The target is an HPt domain-containing protein from Nostocaceae. The site is a surface formed by several of its helices, with hydrophobic side chains, serines and charged residues all within reach of a 93-residue helical minibinder.

Target sequence: MDEISKAEVLSNVLDAIALNELKDTICNNIVEEFIQIIDTYLEDTPQRLRSLSNAIIHGNAKTLQLEAHSLKSSSAIVGAKKLSLLCKQLEKLGRDGNINDAVLLVSQAMAEYVQVEAALQWECKVQHS

Starting binder sequence: SIEEKVERIMEFFKKLLKDDDDFNDFVDDPELGKALEKMILELLKAKTDEEKQKAFEKEKGKILDLVKDDEEKAAFIASMLELIGQALGVPLN

Backbone model:
């Protein structure tokens, strides 16, 4: 897959408009600040996904709601729209106390994160070019 | 100006989180909204990681004190403040 074709696939994972607004408005077009935000997200998100799974295992709807809200918002900031929407659904299920329906959505969020991680790593690599 | 930059950052989060009712309740509250703008201003003034961390903890404490009687709201606001702080360069603990 050439670089143009890979960029097109990754653009379906990440919201380019959101990423450009993050770079311009928050990072002031400073590459190191953008990389730091992405690195923090990539470091934190596996732990949040584990926390979502643990909340389901332990029947803790409040933790499910709060962790899903946090991941929804951080995913939105880095342009991960699909992951953010999955987390919005998880947040609602947590608010409603519906742990059973959350199992599939957490699996989908974990799968989407694999795509998001690859896309964000690519974005950081392009910034170094 | 720094005031224009605070406004642009506020608009960034408002646009990004427009469908988040908890965030909207936070920023649309006149007292809480002004307190968030103050936190952003102080973070922008800070020149070192130590200064950013000190400013963040001070202003976060003020905001959370305003909502200390509502445990659920305080938890949501604390989570949002951590997210905003990290986006604005506050170091990880």
């Amino acid at each position: 897959m050439d670089e143009i074709s890979k960029a097109e696939v990754l653009s379906n994972v990440l919201d380019a408009i959101a990423l450009n607004e993050l770079k311009d408005t928050i990072c002031n077009n400073i590459v190191e600040e953008f990389i730091q935000i992405i690195d923090t997200y990539l470091e934190d998100t596996p732990q949040r996904l584990r926390s979502l799974s643990n909340a389901i295992i332990h029947g803790n709807a409040k933790t499910l709601q709060l962790e899903a809200h946090s991941l929804k918002s951080s995913s939105a900031i880095v342009g991960a729209k699909k992951l953010s929407l999955l987390c919005k659904q998880l947040e609602k299920l947590g608010r409603d106390g519906n742990i059973n329906d959350a199992v599939l959505l957490v699996s989908q969020a974990m799968a989407e994160y694999v795509q998001v991680e690859a896309a964000l790593q690519w974005e950081c690599k392009v910034q170094h070019s | 100006s720094i005031e224009e930059k605070v406004e642009r950052i506020m608009e960034f989060f408002k646009k990004l989180l427009k469908d988040d009712d908890d965030f909207n309740d936070f920023v649309d509250d006149p007292e809480l909204g002004k307190a968030l703008e103050k936190m952003i201003l102080e973070l922008l003034k800070a020149k070192t990681d130590e200064e950013k961390q000190k400013a963040f903890e001070k202003e976060k404490g003020k905001i959370l004190d305003l909502v200390k009687d509502d445990e659920e709201k305080a938890a949501f606001i604390a989570s949002m403040l951590e997210l905003i702080g990290q986006a604005l360069g506050v170091p990880l603990n």

On the target, the site includes a stretch from A18 to I26, another from K62 to I77, and the charged residues K88, E91 and R95. All structures here are computed, and each change in binding reflects how a structure predictor rates that variant's interface, with nothing measured. Each candidate makes one swap in the best design so far, called the incumbent, and is compared with it.

## Candidate 1: F76→L

The swap F76→L, in binder helix 5, is expected to help and is carried forward. The phenylalanine lies against target Q65, L66 and H69, and leucine keeps the latter two. Elsewhere, binder D22 gains a salt bridge to target R95 and binder E72 a hydrogen bond to target Q65, while binder M80 loses touch with target S73. The smaller side chain may let the neighbouring polar groups approach their partners.

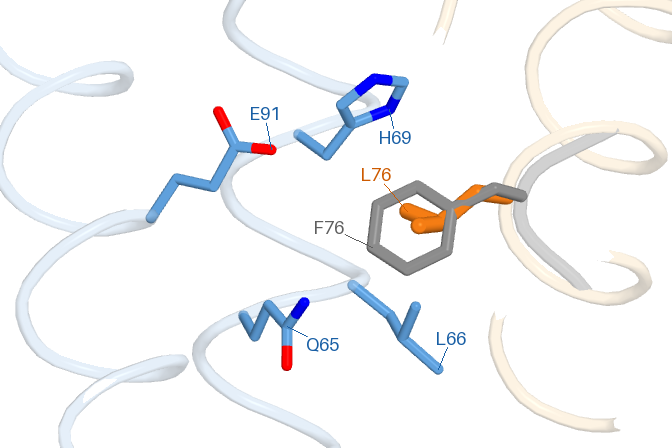
F76→L beside target Q65, L66, H69 and E91, with the old side chain in gray, the new one in orange and target residues in blue. Here and below, any dashes link polar atoms that lie close in one sampled model; some don't hold up in repeat predictions, and the text doesn't count them.

## Candidate 2: L16→A

With L16→A in helix 1, predicted affinity increases, and this candidate becomes the incumbent. Leucine rests on target A76 and I77, which alanine only grazes. In exchange, binder F12 reaches target I77, binder D19 makes a backbone hydrogen bond with target K88, and binder D20 bonds to target S73. Removing bulk plausibly lets the helix and the following loop settle closer.

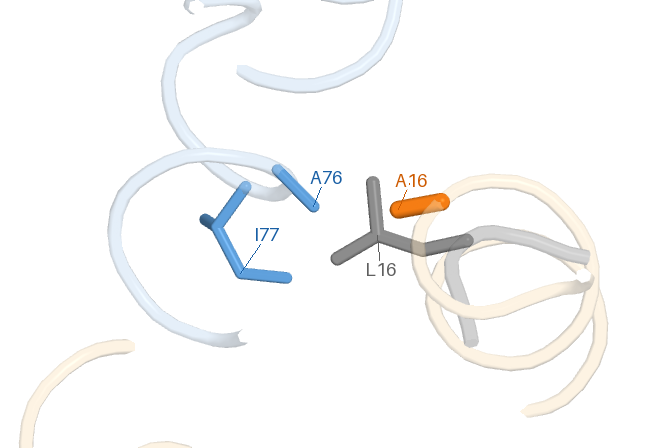
L16→A with target A76 and I77.

## Candidate 3: G33→A

G33→A, in helix 3, is predicted to bind worse and is dropped. Neither residue makes a lasting contact with the target, so the contacts do not explain the result. The added methyl group might disturb the binder's own packing.

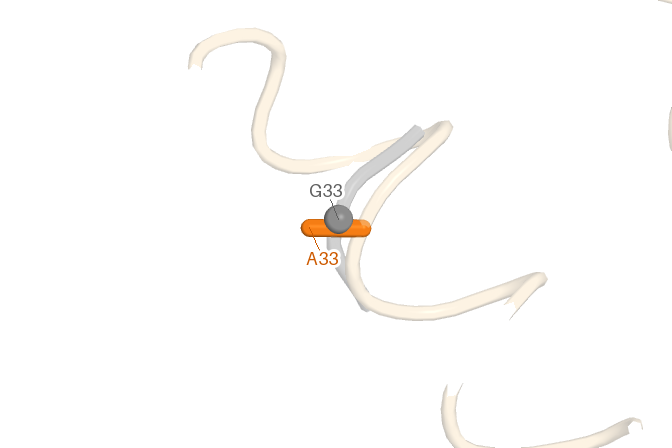
G33→A, with no target residue near enough to be drawn.

## Candidate 4: I9→K

I9→K in helix 1 leaves predicted affinity about the same, so the incumbent stays. Isoleucine's hydrophobic contact with target I26 gives way to a hydrogen bond from lysine to the backbone of target T25. Binder K18 also ends up near the like-charged target K81. The new bond may roughly offset these costs.

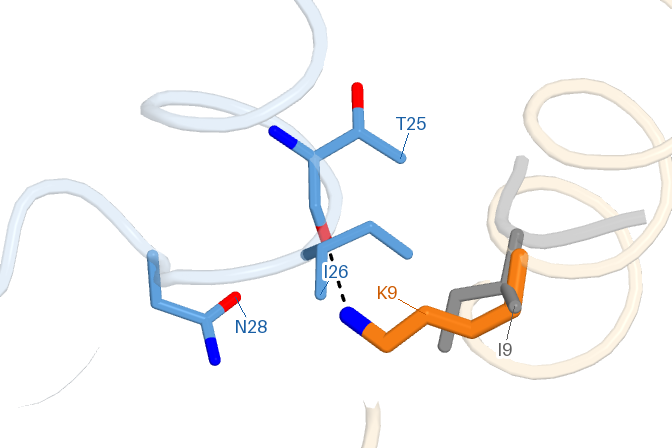
I9→K near target T25, I26 and N28.

## Candidate 5: R8→L

The candidate with R8→L, also in helix 1, is expected to bind about as well as the incumbent and is not kept. Arginine donates a hydrogen bond to target T25, whereas leucine only brushes that residue. Binder K5 picks up a bond to the backbone of the same threonine, which may compensate.

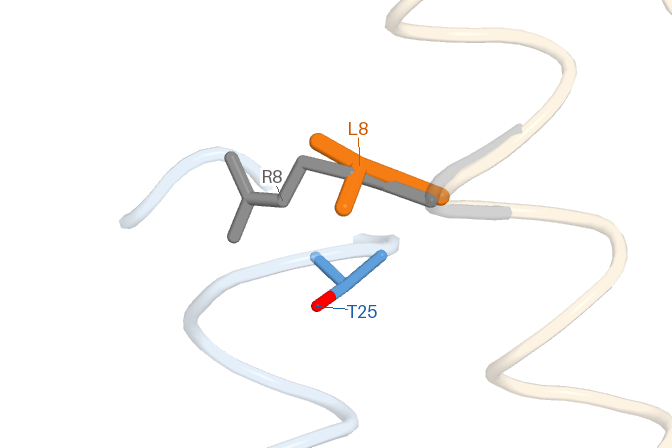
R8→L next to target T25.

## Candidate 6: L88→N

L88→N, in helix 5, is expected to hurt, and leucine is retained. It sits against target I26, while asparagine finds no stable partner on the target. A polar amide is a poor match for an isoleucine side chain, so the lost hydrophobic contact is the likely cost.

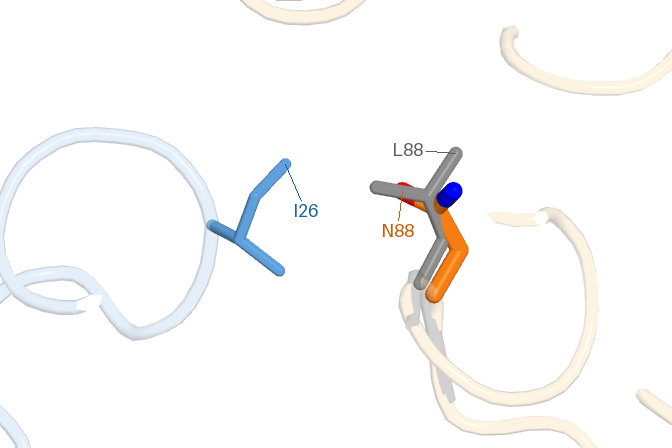
L88→N with target I26.

## Candidate 7: L17→K

Predicted affinity decreases sharply with L17→K in helix 1, and the swap is discarded. Leucine covers target S73 and I77. Lysine hydrogen-bonds to the serine but gives up the isoleucine, and binder D20 loses its hydrogen bonds to target H69 and S73. One new bond probably cannot pay for placing a charge in a closely packed spot and unsettling the adjacent loop.

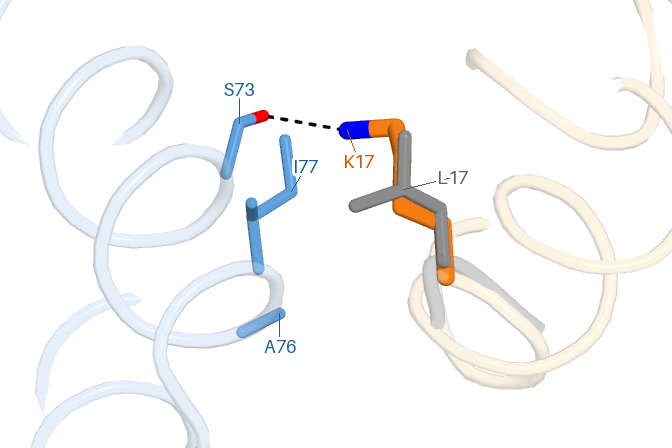
L17→K among target S73, A76 and I77.

## Candidate 8: E72→R

E72→R, in helix 5, is expected to give a weaker binder, so glutamate stays. The glutamate forms a salt bridge with target K62 and a hydrogen bond with target Q65. Arginine makes neither and brings its positive charge close to target R95. Repulsion in this basic part of the site is a reasonable explanation.

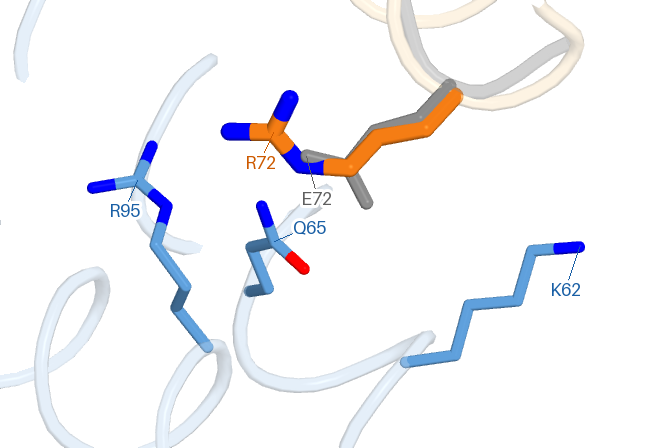
E72→R with target K62, Q65 and R95.

## Candidate 9: D20→E

With D20→E, in the loop after helix 1, the design is predicted to bind worse and is set aside. Both acids form a salt bridge with target K72 and a hydrogen bond with target S73. Glutamate also presses against that serine, but lacks aspartate's bond to target H69, which now pairs with binder D22. Since the charge is unchanged, the extra methylene may simply fit the space less well.

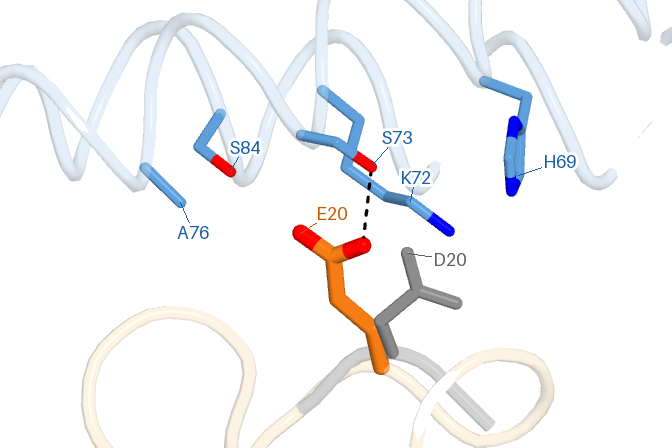
D20→E amid target H69, K72, S73, A76 and S84.

## Candidate 10: F12→L

F12→L in helix 1 is expected to hurt badly, and the incumbent stands. The phenylalanine ring touches target E21, L22, T25, I26 and I77, tying together two stretches of the site. With leucine, the prediction cannot place the binder reliably, so there are no new contacts to interpret. The broad ring appears to be an anchor that a smaller aliphatic side chain cannot replace.

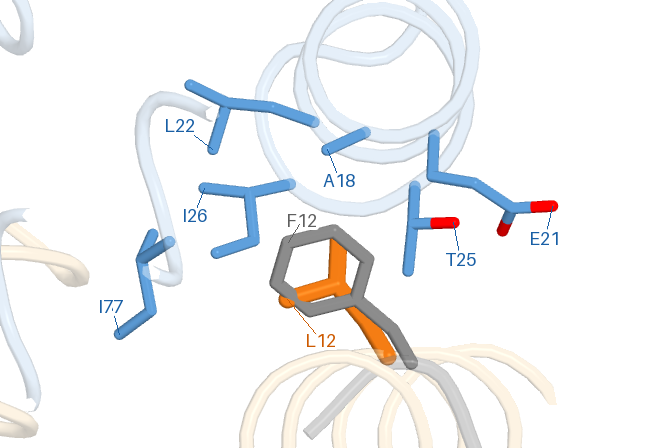
F12→L with target A18, E21, L22, T25, I26 and I77.

## Candidate 11: I9→V

I9→V makes no appreciable difference to predicted binding, and isoleucine remains. Valine meets target I26 just as isoleucine does. Both are branched and hydrophobic, and the one carbon that distinguishes them seems to add little at this helix 1 position.

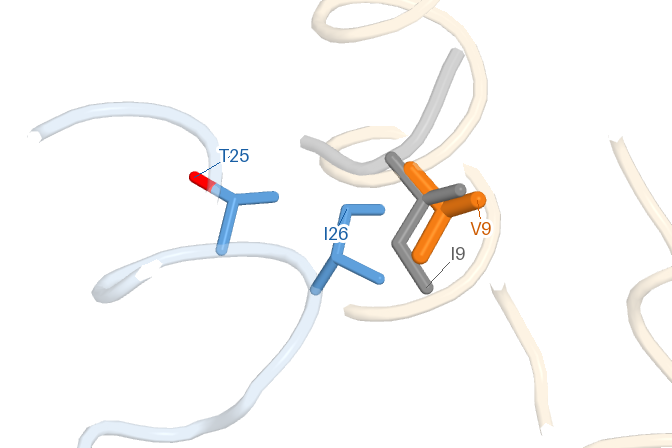
I9→V beside target T25 and I26.

## Candidate 12: L17→T

The L17→T candidate is expected to be a much weaker binder and is dropped. Where leucine reaches from helix 1 to target S73 and I77, threonine scarcely reaches the serine, and binder F12 loses its contact with target T25. Both the long lysine and the short threonine give up target I77, which suggests that this position needs a nonpolar side chain of sufficient reach.

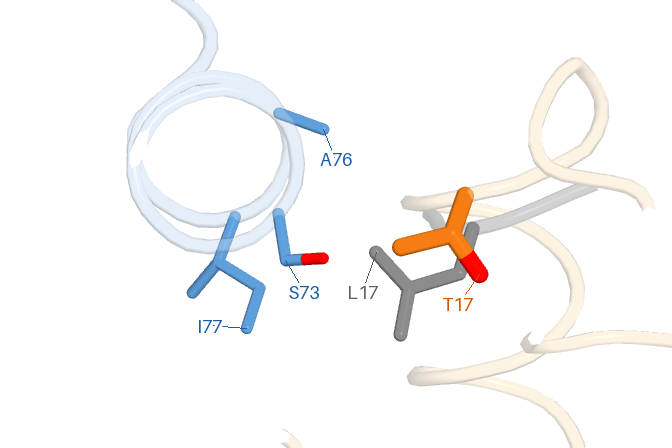
L17→T near target S73, A76 and I77.

## Candidate 13: I9→Q

Predicted affinity decreases with I9→Q, so it is not carried forward. Glutamine still lies against target I26, and the contacts alone do not account for the drop. One reading is that it offers a poorer hydrophobic surface than isoleucine or valine, without the bond to the target backbone that lysine supplies.

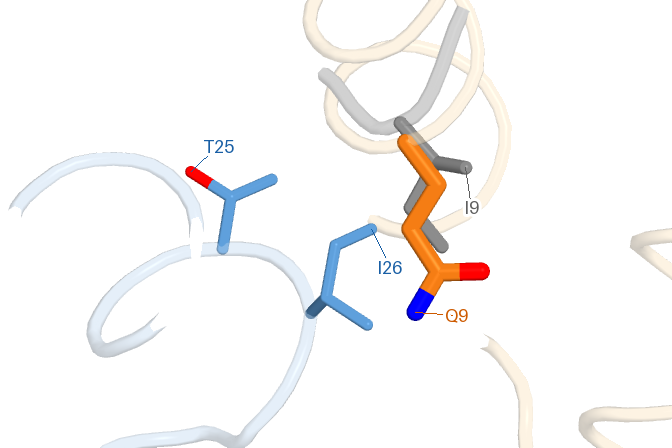
I9→Q with target T25 and I26.

## Candidate 14: M80→Y

M80→Y, in helix 5, is predicted to bind better and becomes the incumbent. Methionine and tyrosine both contact target H69, but an aromatic ring may suit the flat histidine better. Binder L76 gains a backbone hydrogen bond with that histidine, and binder A16 now sits against target I77. The predicted gain comes even though binder D20 loses its bonds to target H69 and S73, and binder E72 its salt bridge to target K62.

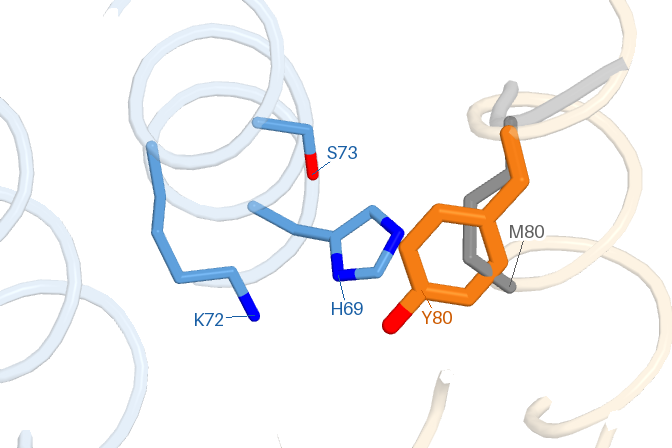
M80→Y alongside target H69, K72 and S73.

## Candidate 15: R8→T

R8→T is expected neither to help nor to hurt, and arginine stays. In this incumbent the arginine only skims target T25, while threonine makes fuller contact with it. Taken with the leucine swap, this suggests that the interface depends little on the side chain at binder position 8.

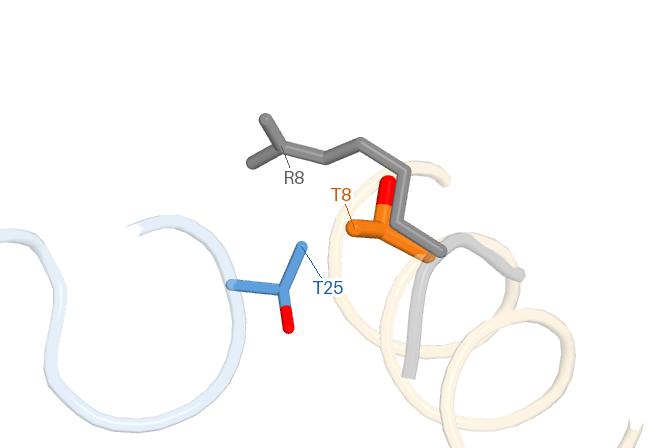
R8→T beside target T25.

## Candidate 16: E72→S

Predicted affinity holds steady with E72→S, leaving the incumbent in place. The glutamate now pairs with target Q65 by a hydrogen bond and target R95 by a salt bridge. Serine loses both and has only a glancing contact with target K62. Such polar pairs compete with water and may be worth little, which points to repulsion, more than lost bonds, as the earlier trouble with arginine.

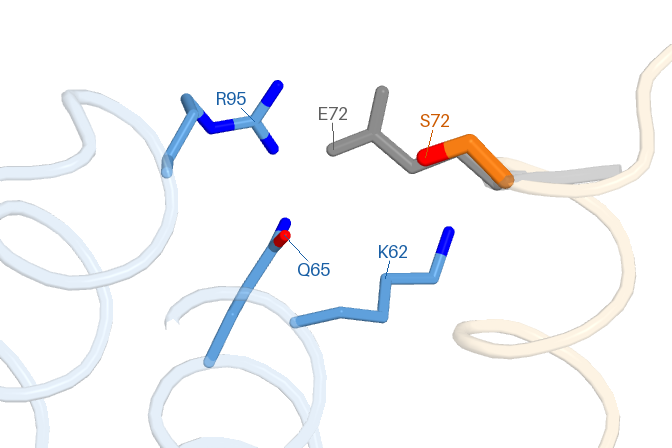
E72→S near target K62, Q65 and R95.

## Candidate 17: D19→Q

D19→Q, in the loop after helix 1, is predicted to bind much like the incumbent and is not adopted. Both residues make a backbone hydrogen bond with target K88. A bond made through the main chain can survive a change of side chain, which probably explains the tolerance.

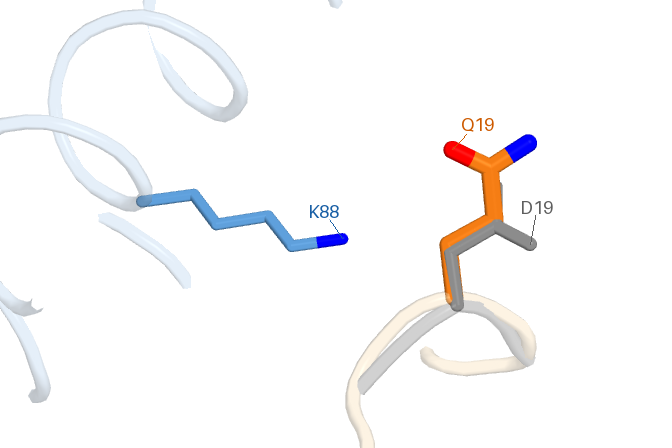
D19→Q with target K88.

## Candidate 18: D22→E

With D22→E in helix 2, expected binding is essentially unchanged, and aspartate is retained. Either acid forms a salt bridge with target R95 while lying near the negatively charged target E91. The added length apparently does not shift that balance of attraction and repulsion.

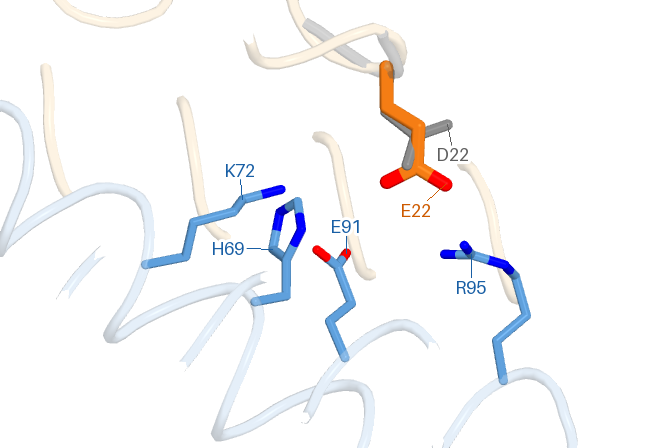
D22→E among target H69, K72, E91 and R95.

## The best design

The best design is candidate 14, which combines F76→L, L16→A and M80→Y. It is predicted to bind far better than the start, and its interface is modelled with confidence.

Final binder sequence: SIEEKVERIMEFFKKALKDDDDFNDFVDDPELGKALEKMILELLKAKTDEEKQKAFEKEKGKILDLVKDDEEKAALIASYLELIGQALGVPLN

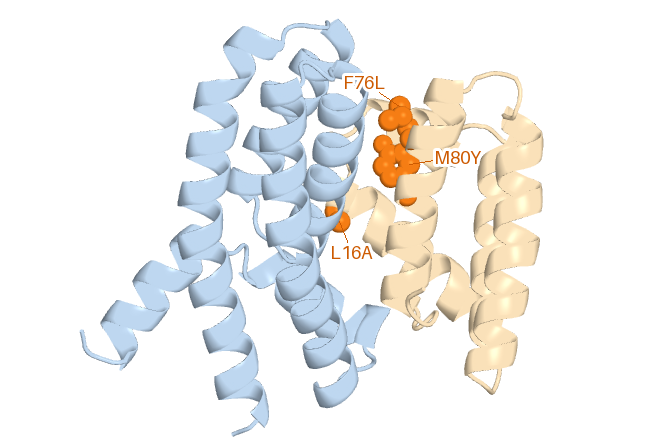
The whole final complex, with the target in pale blue, the binder in pale orange and the side chains that differ from the start as orange spheres.

## What the target wants from a binder

The predictions favor hydrophobic cover over target I26 and I77. The strongest preferences are for an aromatic ring at binder position 12 and a leucine-like side chain at 17, followed by a hydrophobic residue at 88. Binder F13 and L83 lie on the same surface but are untested. More bulk is not always preferred: alanine at binder position 16 and leucine at 76 are each expected to do better than the larger original. Against target H69, tyrosine is favored over methionine at binder position 80.

Among the polar contacts, the predictions prefer the short aspartate at binder position 20, opposite target K72. Binder positions 8, 19 and 22 tolerate the swaps tried, position 9 takes isoleucine, valine or lysine, and position 72 takes glutamate or serine. On the binder, the predictions argue against shrinking F12 to leucine, placing polar residues at 17 or 88, lengthening D20, using glutamine at 9 or alanine at 33, and putting a positive charge at 72, close to target R95.